Tuning an antibody against glycine cleavage system H protein

The target is the glycine cleavage system H protein from Alphaproteobacteria.

Target sequence: MSIVRFNDNHQWVRLDGSEAVVGITDYAQTQLGEIVHVDLPQVGKRVEQAREVAAIESVKVANELLAPLSGEVTGVNTALNDDPAKINGDPMGKGWLFKLRLADAKEFDALLDEEAYKRFVNALGTTNL

Starting antibody Fv, with each chain numbered sequentially: VH: EVQLQESGPGLVKPSETLSLTCTVSGDSLSKYVWNWIRQPPGRALEWMGYILDNGRTDYSLSLRSRITISRDTSKNQYSLRLSSVTAADTAMYYCALRLPVSQKKIYWGQGTTVTVSS VL: DIVLTQSPSSLSASVGDRVTITCRASESLEILTNNYLHWFQQKPGKAPKLLIYLASKLQSGVPSRFSGSGSGTDFTLTISSLQPEDFATYYCQQEYEKKFTFGQGTKLEIK

Folding the sequences together gives this model.
Amino acid sequence: MSIVRFNDNHQWVRLDGSEAVVGITDYAQTQLGEIVHVDLPQVGKRVEQAREVAAIESVKVANELLAPLSGEVTGVNTALNDDPAKINGDPMGKGWLFKLRLADAKEFDALLDEEAYKRFVNALGTTNL
Amino acid sequence: EVQLQESGPGLVKPSETLSLTCTVSGDSLSKYVWNWIRQPPGRALEWMGYILDNGRTDYSLSLRSRITISRDTSKNQYSLRLSSVTAADTAMYYCALRLPVSQKKIYWGQGTTVTVSS
Amino acid sequence: DIVLTQSPSSLSASVGDRVTITCRASESLEILTNNYLHWFQQKPGKAPKLLIYLASKLQSGVPSRFSGSGSGTDFTLTISSLQPEDFATYYCQQEYEKKFTFGQGTKLEIK
């Protein structure tokens, strides 16, 4: 059974054992608009939590993506190179970005569960944009 | 290292079409945002428009009816056409390349002056 | 299109002074956690040079006396102690919808 958690940078992380799959949330893809480009990390790269790991670019803006967790990149979604709009259509499924082998399970435990993330997003709506 | 070089006529007659080319050398050119920006003498920088690697363009509202930006990836070239020019189009013209945000860089050409005069 | 209004349009200052320049956007430049407002320095006859990106992040190779702050529609560039090489024109620039719209500029002159 996989577990999904979130951070305040609007990324989701699905953890199954020590493998984490990372993407952006539906709220994030809605705010960014149509995704036209992604810059994915190299497989084998070691990353530290909160350091730059990827980039995503929409018709509106470009956004740095920080590593949600420390670890080693074990996979990237190469289908996004040809069709980055998969992120808009299925952000938590076919729109996944990259995979990490986790270095520190405590980092995952500190992420938001779904209910906490929903509250976080709702609070943004009241202070708005 | 990416290098940008603008080229084209320095003098254009009123009502004619201004045509400039930006030649790019260096790293891979895919996944970039290609801009044309101009600066009239003694005045502010003015963004004119962009073209993406996939051919999508967008233009400033004030120029939209007169501007075309195009690319030829086989020649590593980006072109600007501005029709029906007047003296108000006299300026230094820059091409500028914005890399993806993860690279935190924008490259500017040196600029080329275009004067619109009879 | 988004309009950027800089203030002041020009100012005179001495070496060692602290200077602030403001930029107001006609619409919010904030998406998610980022503000898509950048600051450039331009010297006569030269292409602009990026100083600050995403409102507050210092570009590599830019001295730490430069800083940026603000969010939404109101942004500030600060030079903490002017140096002789800082006398130039400064532009704010927004990147919303990839449009590189510039403010009208602020000319910083030696007093």
């Amino acid at each position: 059974m996989s577990i999904v958690r979130f951070n305040d940078n609007h990324q989701w992380v699905r953890l199954d054992g020590s493998e984490a799959v990372v993407g952006i949330t539906d709220y994030a893809q809605t705010q960014l608009g149509e995704i036209v480009h992604v810059d994915l990390p190299q497989v084998g790269k070691r990353v530290e939590q909160a350091r730059e790991v990827a980039a995503i670019e929409s018709v509106k803006v470009a956004n740095e993506l920080l590593a949600p967790l420390s670890g080693e990149v074990t996979g990237v979604n190469t289908a996004l190179n040809d069709d980055p709009a998969k992120i808009n259509g299925d952000p938590m499924g076919k729109g996944w970005l990259f995979k990490l082998r986790l270095a520190d399970a405590k980092e995952f435990d500190a992420l938001l569960d779904e209910e906490a993330y929903k509250r976080f997003v709702n609070a943004l709506g009241t202070t708005n944009l | 290292e990416v290098q940008l070089q603008e080229s084209g006529p320095g003098l254009v007659k009123p009502s004619e079409t201004l045509s400039l080319t930006c030649t790019v050398s260096g790293d891979s050119l895919s996944k970039y945002v290609w801009n044309w920006i101009r600066q009239p003498p003694g005045r502010a920088l003015e963004w004119m428009g962009y073209i993406l690697d996939n051919g999508r363009t967008d233009y400033s509202l004030s120029l939209r009816s007169r501007i075309t930006i195009s690319r030829d990836t086989s020649k590593n070239q980006y072109s600007l056409r501005l029709s029906s020019v007047t003296a108000a189009d006299t300026a230094m013209y820059y091409c500028a390349l914005r890399l993806p945000v993860s690279q935190k860089k924008i490259y500017w050409g040196q600029g080329t002056t275009v004067t619109v005069s009879s | 299109d988004i309009v950027l209004t800089q203030s002041p349009s020009s100012l005179s200052a001495s070496v060692g002074d602290r200077v602030t320049i403001t930029c107001r956007a006609s619409e919010s430049l904030e998406i998610l956690t980022n503000n898509y407002l950048h600051w450039f320095q331009q010297k006569p006859g030269k292409a602009p040079k990026l100083l600050i990106y995403l409102a507050s992040k210092l570009q590599s190779g830019v001295p730490s006396r430069f800083s940026g702050s603000g969010s939404g529609t109101d942004f500030t560039l600060t030079i903490s102690s002017l140096q002789p090489e800082d006398f130039a024109t400064y532009y704010c620039q927004q990147e919303y919808e990839k449009k590189f719209t510039f403010g009208q500029g602020t000319k910083l002159e030696i007093k």

All structures and outcomes here are computed predictions, and none has been tested in the lab.

Q: What does light-chain Leu32Ser/Glu97Leu do? Leu32 nestles among the target's His10, Tyr27, Ala28, Gln31 and Leu32. Glu97 rests against target Lys60, and their backbones share a hydrogen bond.

A: Predicted binding is much weaker, so the starting antibody remains the working design. Leu97 keeps both Lys60 contacts, but Ser32 only grazes its patch. A small polar side chain probably cannot replace leucine's hydrophobic packing, though either change may contribute.

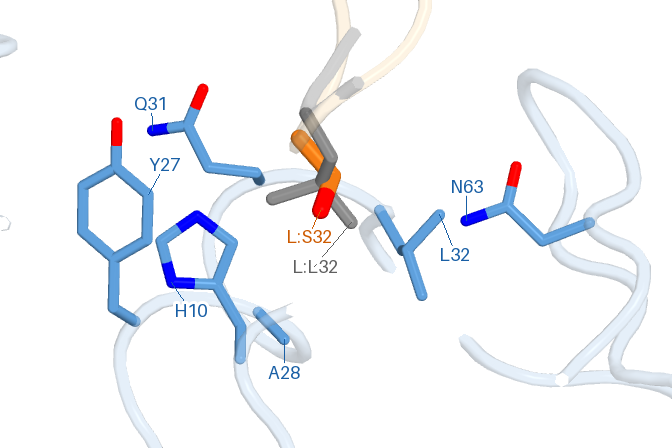
Light-chain Leu32Ser, with the old side chain gray, the new one orange, and target residues including His10, Tyr27 and Gln31 blue. The close-ups each come from a single predicted structure, whose polar contacts are dashed; the text follows the consensus of the predictions, so the two can differ.

Q: Heavy-chain Lys31 leans on target His37. How does Lys31Arg fare?

A: It brings a predicted gain and joins the working design. Arg31 keeps the His37 contact and adds a salt bridge to target Glu57, while some contacts shift in other loops. The charge is unchanged, so arginine's longer reach and broader tip are the likely advantage.

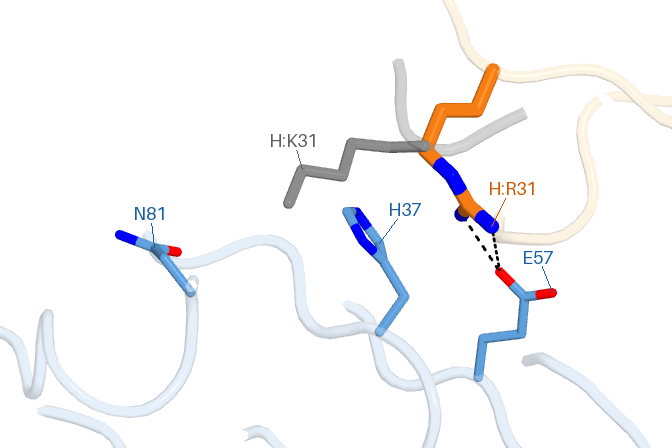
Heavy-chain Lys31Arg beside target His37 and Glu57.

Q: What about light-chain Ser28Asp/Leu54Val? Ser28 has no lasting contact with the target, and Leu54 just brushes target Asn63.

A: Predicted binding is essentially unchanged, and neither change is kept. Neither new side chain holds on to the target, which suggests that both positions are peripheral.

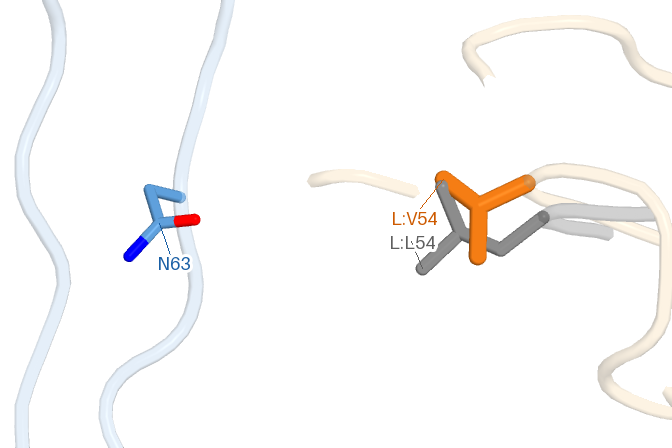
Light-chain Leu54Val near target Asn63.

Q: Light-chain Glu97 meets target Lys60 through a hydrogen bond between their backbones. What happens with Glu97Ile alone?

A: This mutant comes out behind in the prediction and is dropped. The backbone bond survives, so the contacts do not explain the loss. One possibility is that a negative charge near the lysine helps even without a steady salt bridge.

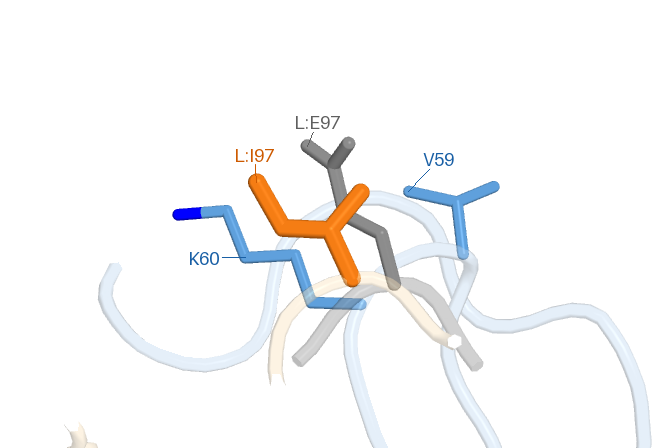
Light-chain Glu97Ile with target Val59 and Lys60.

Q: How does light-chain Tyr96Val/Lys98Tyr compare? Tyr96 lies against target Lys60, while Lys98 forms a salt bridge with target Glu57 and a hydrogen bond to the backbone of target Ser58.

A: Predicted binding is stronger, and both changes enter the working design. Tyr98 gives up the salt bridge but hydrogen-bonds to the target backbone at Ser58 and Val61, and lies along Lys60, Val61 and Ala62. Val96 makes only glancing contact. A ring tipped with a hydroxyl seems well suited to this target loop, although the pair cannot show which change earns the gain.

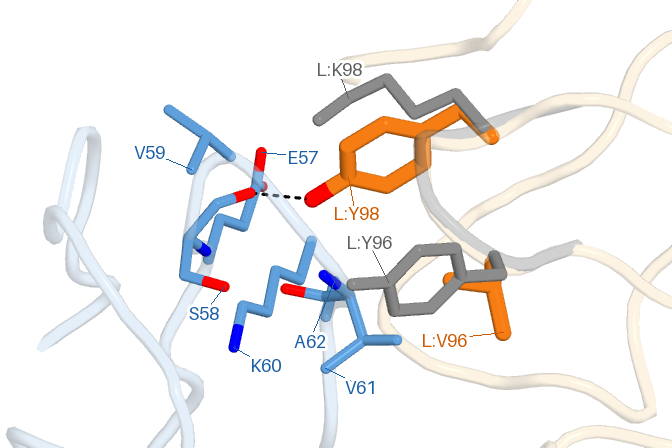
Light-chain Tyr96Val/Lys98Tyr along target residues Glu57 to Ala62.

Q: What follows from heavy-chain Arg31Ser with light-chain Tyr98Met? Arg31 engages target His37 and Glu57, and Tyr98 holds the target's Ser58 to Ala62 stretch.

A: The result is a large predicted loss, and the working design stands. Ser31 still touches His37 but has no salt bridge, and Met98 merely skims the loop, with no hydroxyl to bond to its backbone. Giving up two sets of polar contacts together probably explains the size of the drop.

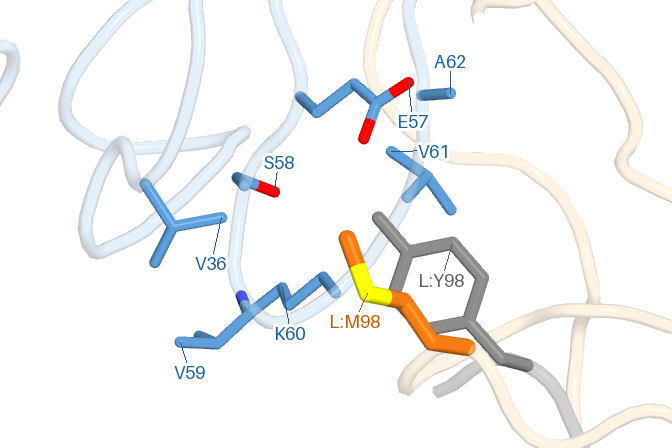
Light-chain Tyr98Met facing target residues Glu57 to Ala62.

Q: Starting from the same arginine salt bridge and tyrosine loop contacts, what does heavy-chain Arg31His with light-chain Tyr98Arg do?

A: The mutant is inferior by the score and is set aside. His31 touches target His37 but does not pair with target Glu57. Arg98 forms its own bridge to Glu57 and bonds to the backbone of target Ser58, yet lacks the ring's packing. Those polar contacts appear to compensate only partly.

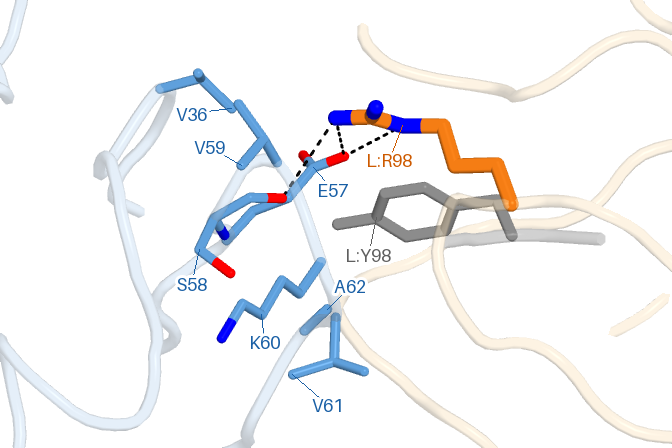
Light-chain Tyr98Arg with target Glu57, Ser58 and the adjoining loop.

Q: Light-chain Tyr36 sits against target Val61, and light-chain Glu95 is at the fringe of target Lys60. What is the effect of Tyr36Asp/Glu95Gln?

A: It falls far behind in the prediction, so both original residues stay. Asp36 loses hold of the target, Gln95 remains marginal, and light-chain Ile31 and Tyr98 slip off Lys60. Replacing a ring with a short acid beside a hydrophobic valine is a plausible cause, though Gln95 may share the blame.

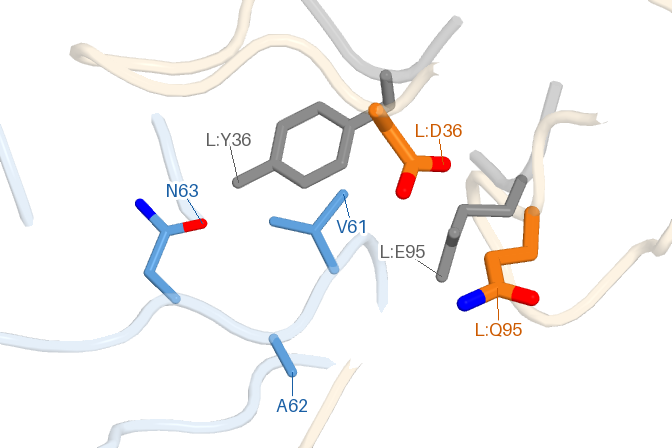
Light-chain Tyr36Asp/Glu95Gln with target Val61, Ala62 and Asn63.

Q: What about light-chain Leu32Ile/Glu95Lys? Leu32 fills the patch between target His10 and the helix bearing target Tyr27, while Glu95 hardly reaches target Lys60.

A: Predicted binding is far weaker, and the mutant is discarded. Ile32 keeps most of the patch but loses Tyr27, and Lys95 makes only faint contact. Light-chain Tyr98 also trades target Lys60 and Val61 for Glu57. Isoleucine's earlier branch may fit poorly, or the charge reversal near Lys60 may disturb the loop contacts.

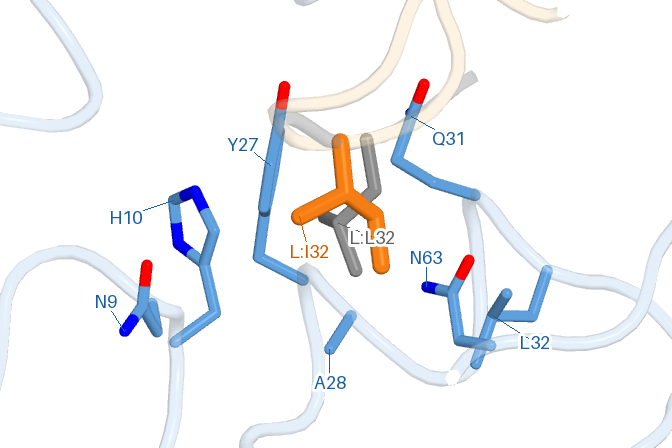
Light-chain Leu32Ile among target His10, Tyr27, Ala28, Gln31 and Leu32.

Q: Heavy-chain Ser102 grazes target Glu64, and light-chain Tyr36 rests on target Val61. How do Ser102Thr and Tyr36Arg perform together?

A: They are expected to hurt binding and are not kept. Thr102 stays marginal. Arg36 retains Val61 and adds hydrogen bonds to target Asn63 and the backbone of target Ala62, but light-chain Ile31 and Leu32 lose some packing. The new bonds may not repay that loss and the cost of partly burying a charge.

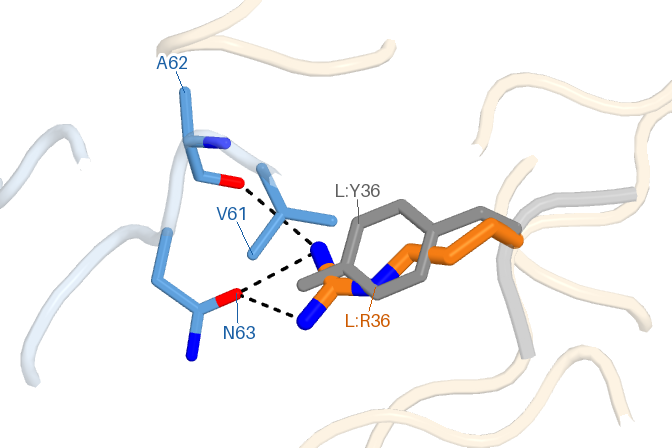
Light-chain Tyr36Arg next to target Val61, Ala62 and Asn63.

Q: What does heavy-chain Arg31Lys with light-chain Asn34Lys bring? Arg31 contacts target His37 and Glu57, while Asn34 lightly touches target Asn63.

A: A predicted loss leaves the working design as it is. Lys34 settles against Asn63, but Lys31 loses the salt bridge and most of the His37 contact. This fits the earlier preference for arginine, although a cost from Lys34 cannot be excluded.

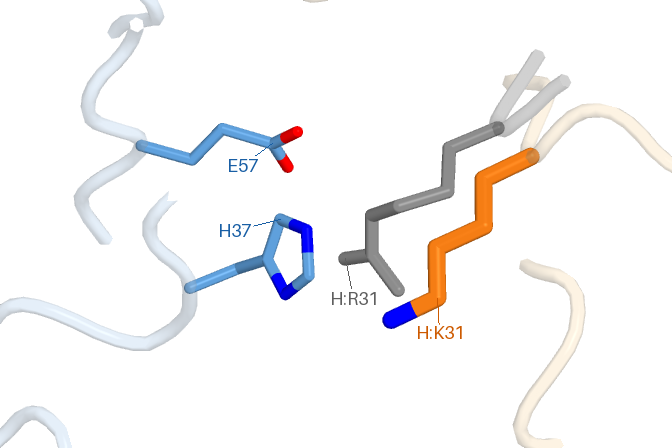
Heavy-chain Arg31Lys beside target His37 and Glu57.

Q: Heavy-chain Pro100 lies against target Ala62, and light-chain Thr33 skims target Asp8, Asn9 and His10. What comes of combining Pro100Ile and Thr33Val?

A: The mutant comes out ahead in the prediction and becomes the working design. Ile100 takes over contact with target Glu57 from heavy-chain Val101, while Val33 touches as lightly as threonine does. Target Asn63 gains a hydrogen bond from heavy-chain Gln103 and packing from light-chain Tyr36. Removing the rigid proline may let the heavy-chain loop settle better, but neither change is tested alone.

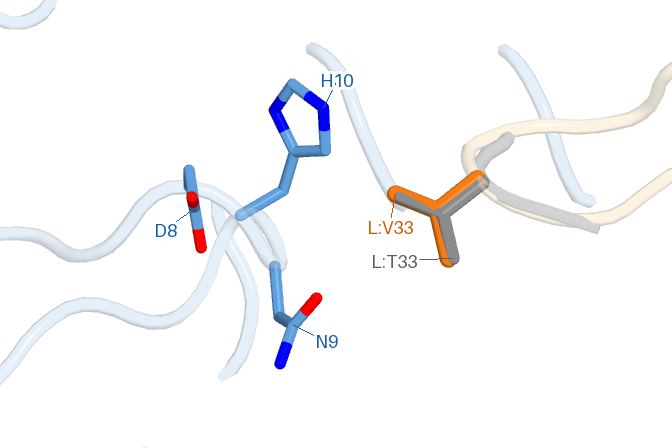
Light-chain Thr33Val near target Asp8, Asn9 and His10.

Q: Light-chain Tyr98 bonds to the target backbone at Ser58 and Val61 and covers Lys60 to Ala62. What does Tyr98Gly do?

A: Predicted binding weakens, so tyrosine stays. Gly98 scarcely meets target Val59 and Lys60, and light-chain Ile31 loses its Lys60 contact. As a single change, this is the cleanest sign that the tyrosine matters, probably through both packing and hydrogen bonds.

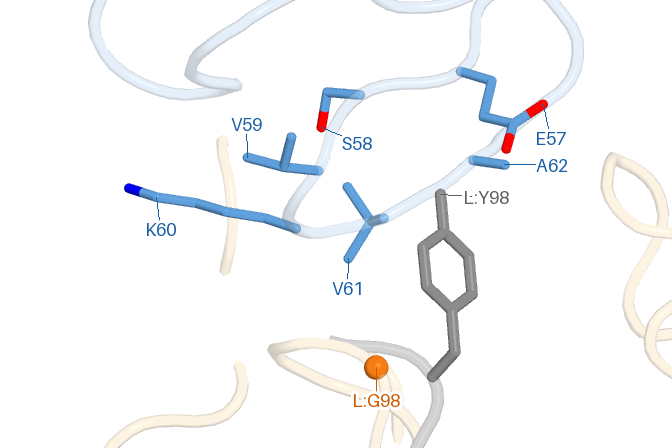
Light-chain Tyr98Gly along target residues Glu57 to Ala62.

Q: How does heavy-chain Ser102Tyr with light-chain Leu32Arg fare? Ser102 brushes target Glu64, and the leucine occupies the patch around target His10 and Tyr27.

A: This pair is inferior by the score and is not adopted. Tyr102 presses against Glu64 and hydrogen-bonds to it. Arg32 makes hydrogen bonds with target Asn9 and Gln31 but loses the packing against His10 and Tyr27. The added bonds probably cannot replace a snug hydrophobic fit.

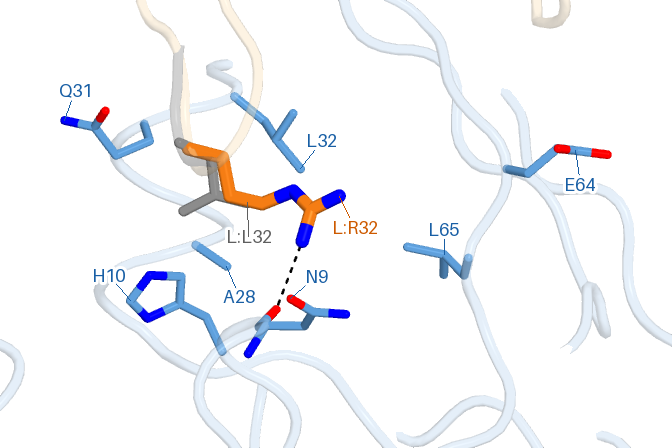
Light-chain Leu32Arg with target Asn9, His10, Ala28, Gln31 and Leu32.

The best design overall carries heavy-chain Lys31Arg/Pro100Ile and light-chain Thr33Val/Tyr96Val/Lys98Tyr. Its predicted binding is far stronger than that of the starting antibody, and its interface is modelled with confidence.

Final sequence: VH: EVQLQESGPGLVKPSETLSLTCTVSGDSLSRYVWNWIRQPPGRALEWMGYILDNGRTDYSLSLRSRITISRDTSKNQYSLRLSSVTAADTAMYYCALRLIVSQKKIYWGQGTTVTVSS VL: DIVLTQSPSSLSASVGDRVTITCRASESLEILVNNYLHWFQQKPGKAPKLLIYLASKLQSGVPSRFSGSGSGTDFTLTISSLQPEDFATYYCQQEVEYKFTFGQGTKLEIK

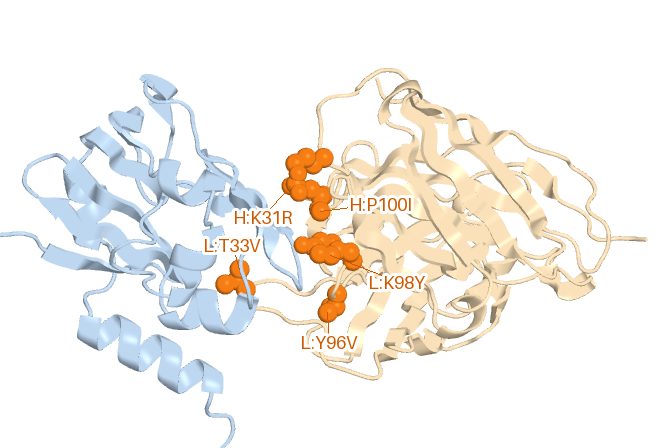
The whole final complex, with the target pale blue, the antibody pale orange and the side chains that differ from the start as orange spheres.

The predictions favor a binder that grips two parts of this target. One is the patch formed by target His10 and the helix from Tyr27 to Leu32, which suits a leucine at light-chain position 32. Mutants with serine, isoleucine or arginine there all lose ground, though each carries a second change.

The other runs from target Glu57 to Glu64. Here the predictions favor arginine at heavy-chain position 31 to reach Glu57, and tyrosines at light-chain positions 36 and 98 to combine packing with hydrogen bonds. Light-chain Ile31 and heavy-chain Ile100 and Val101 add nonpolar contact. Heavy-chain Val101 and Gln103 bond to the target's backbone, as does light-chain Glu97, which is preferred over isoleucine.

The predictions argue against shrinking these anchors, shortening the arginine, or putting charged side chains in place of the leucine and tyrosines. On this surface, extra hydrogen bonds are not expected to help when they come at the expense of close packing.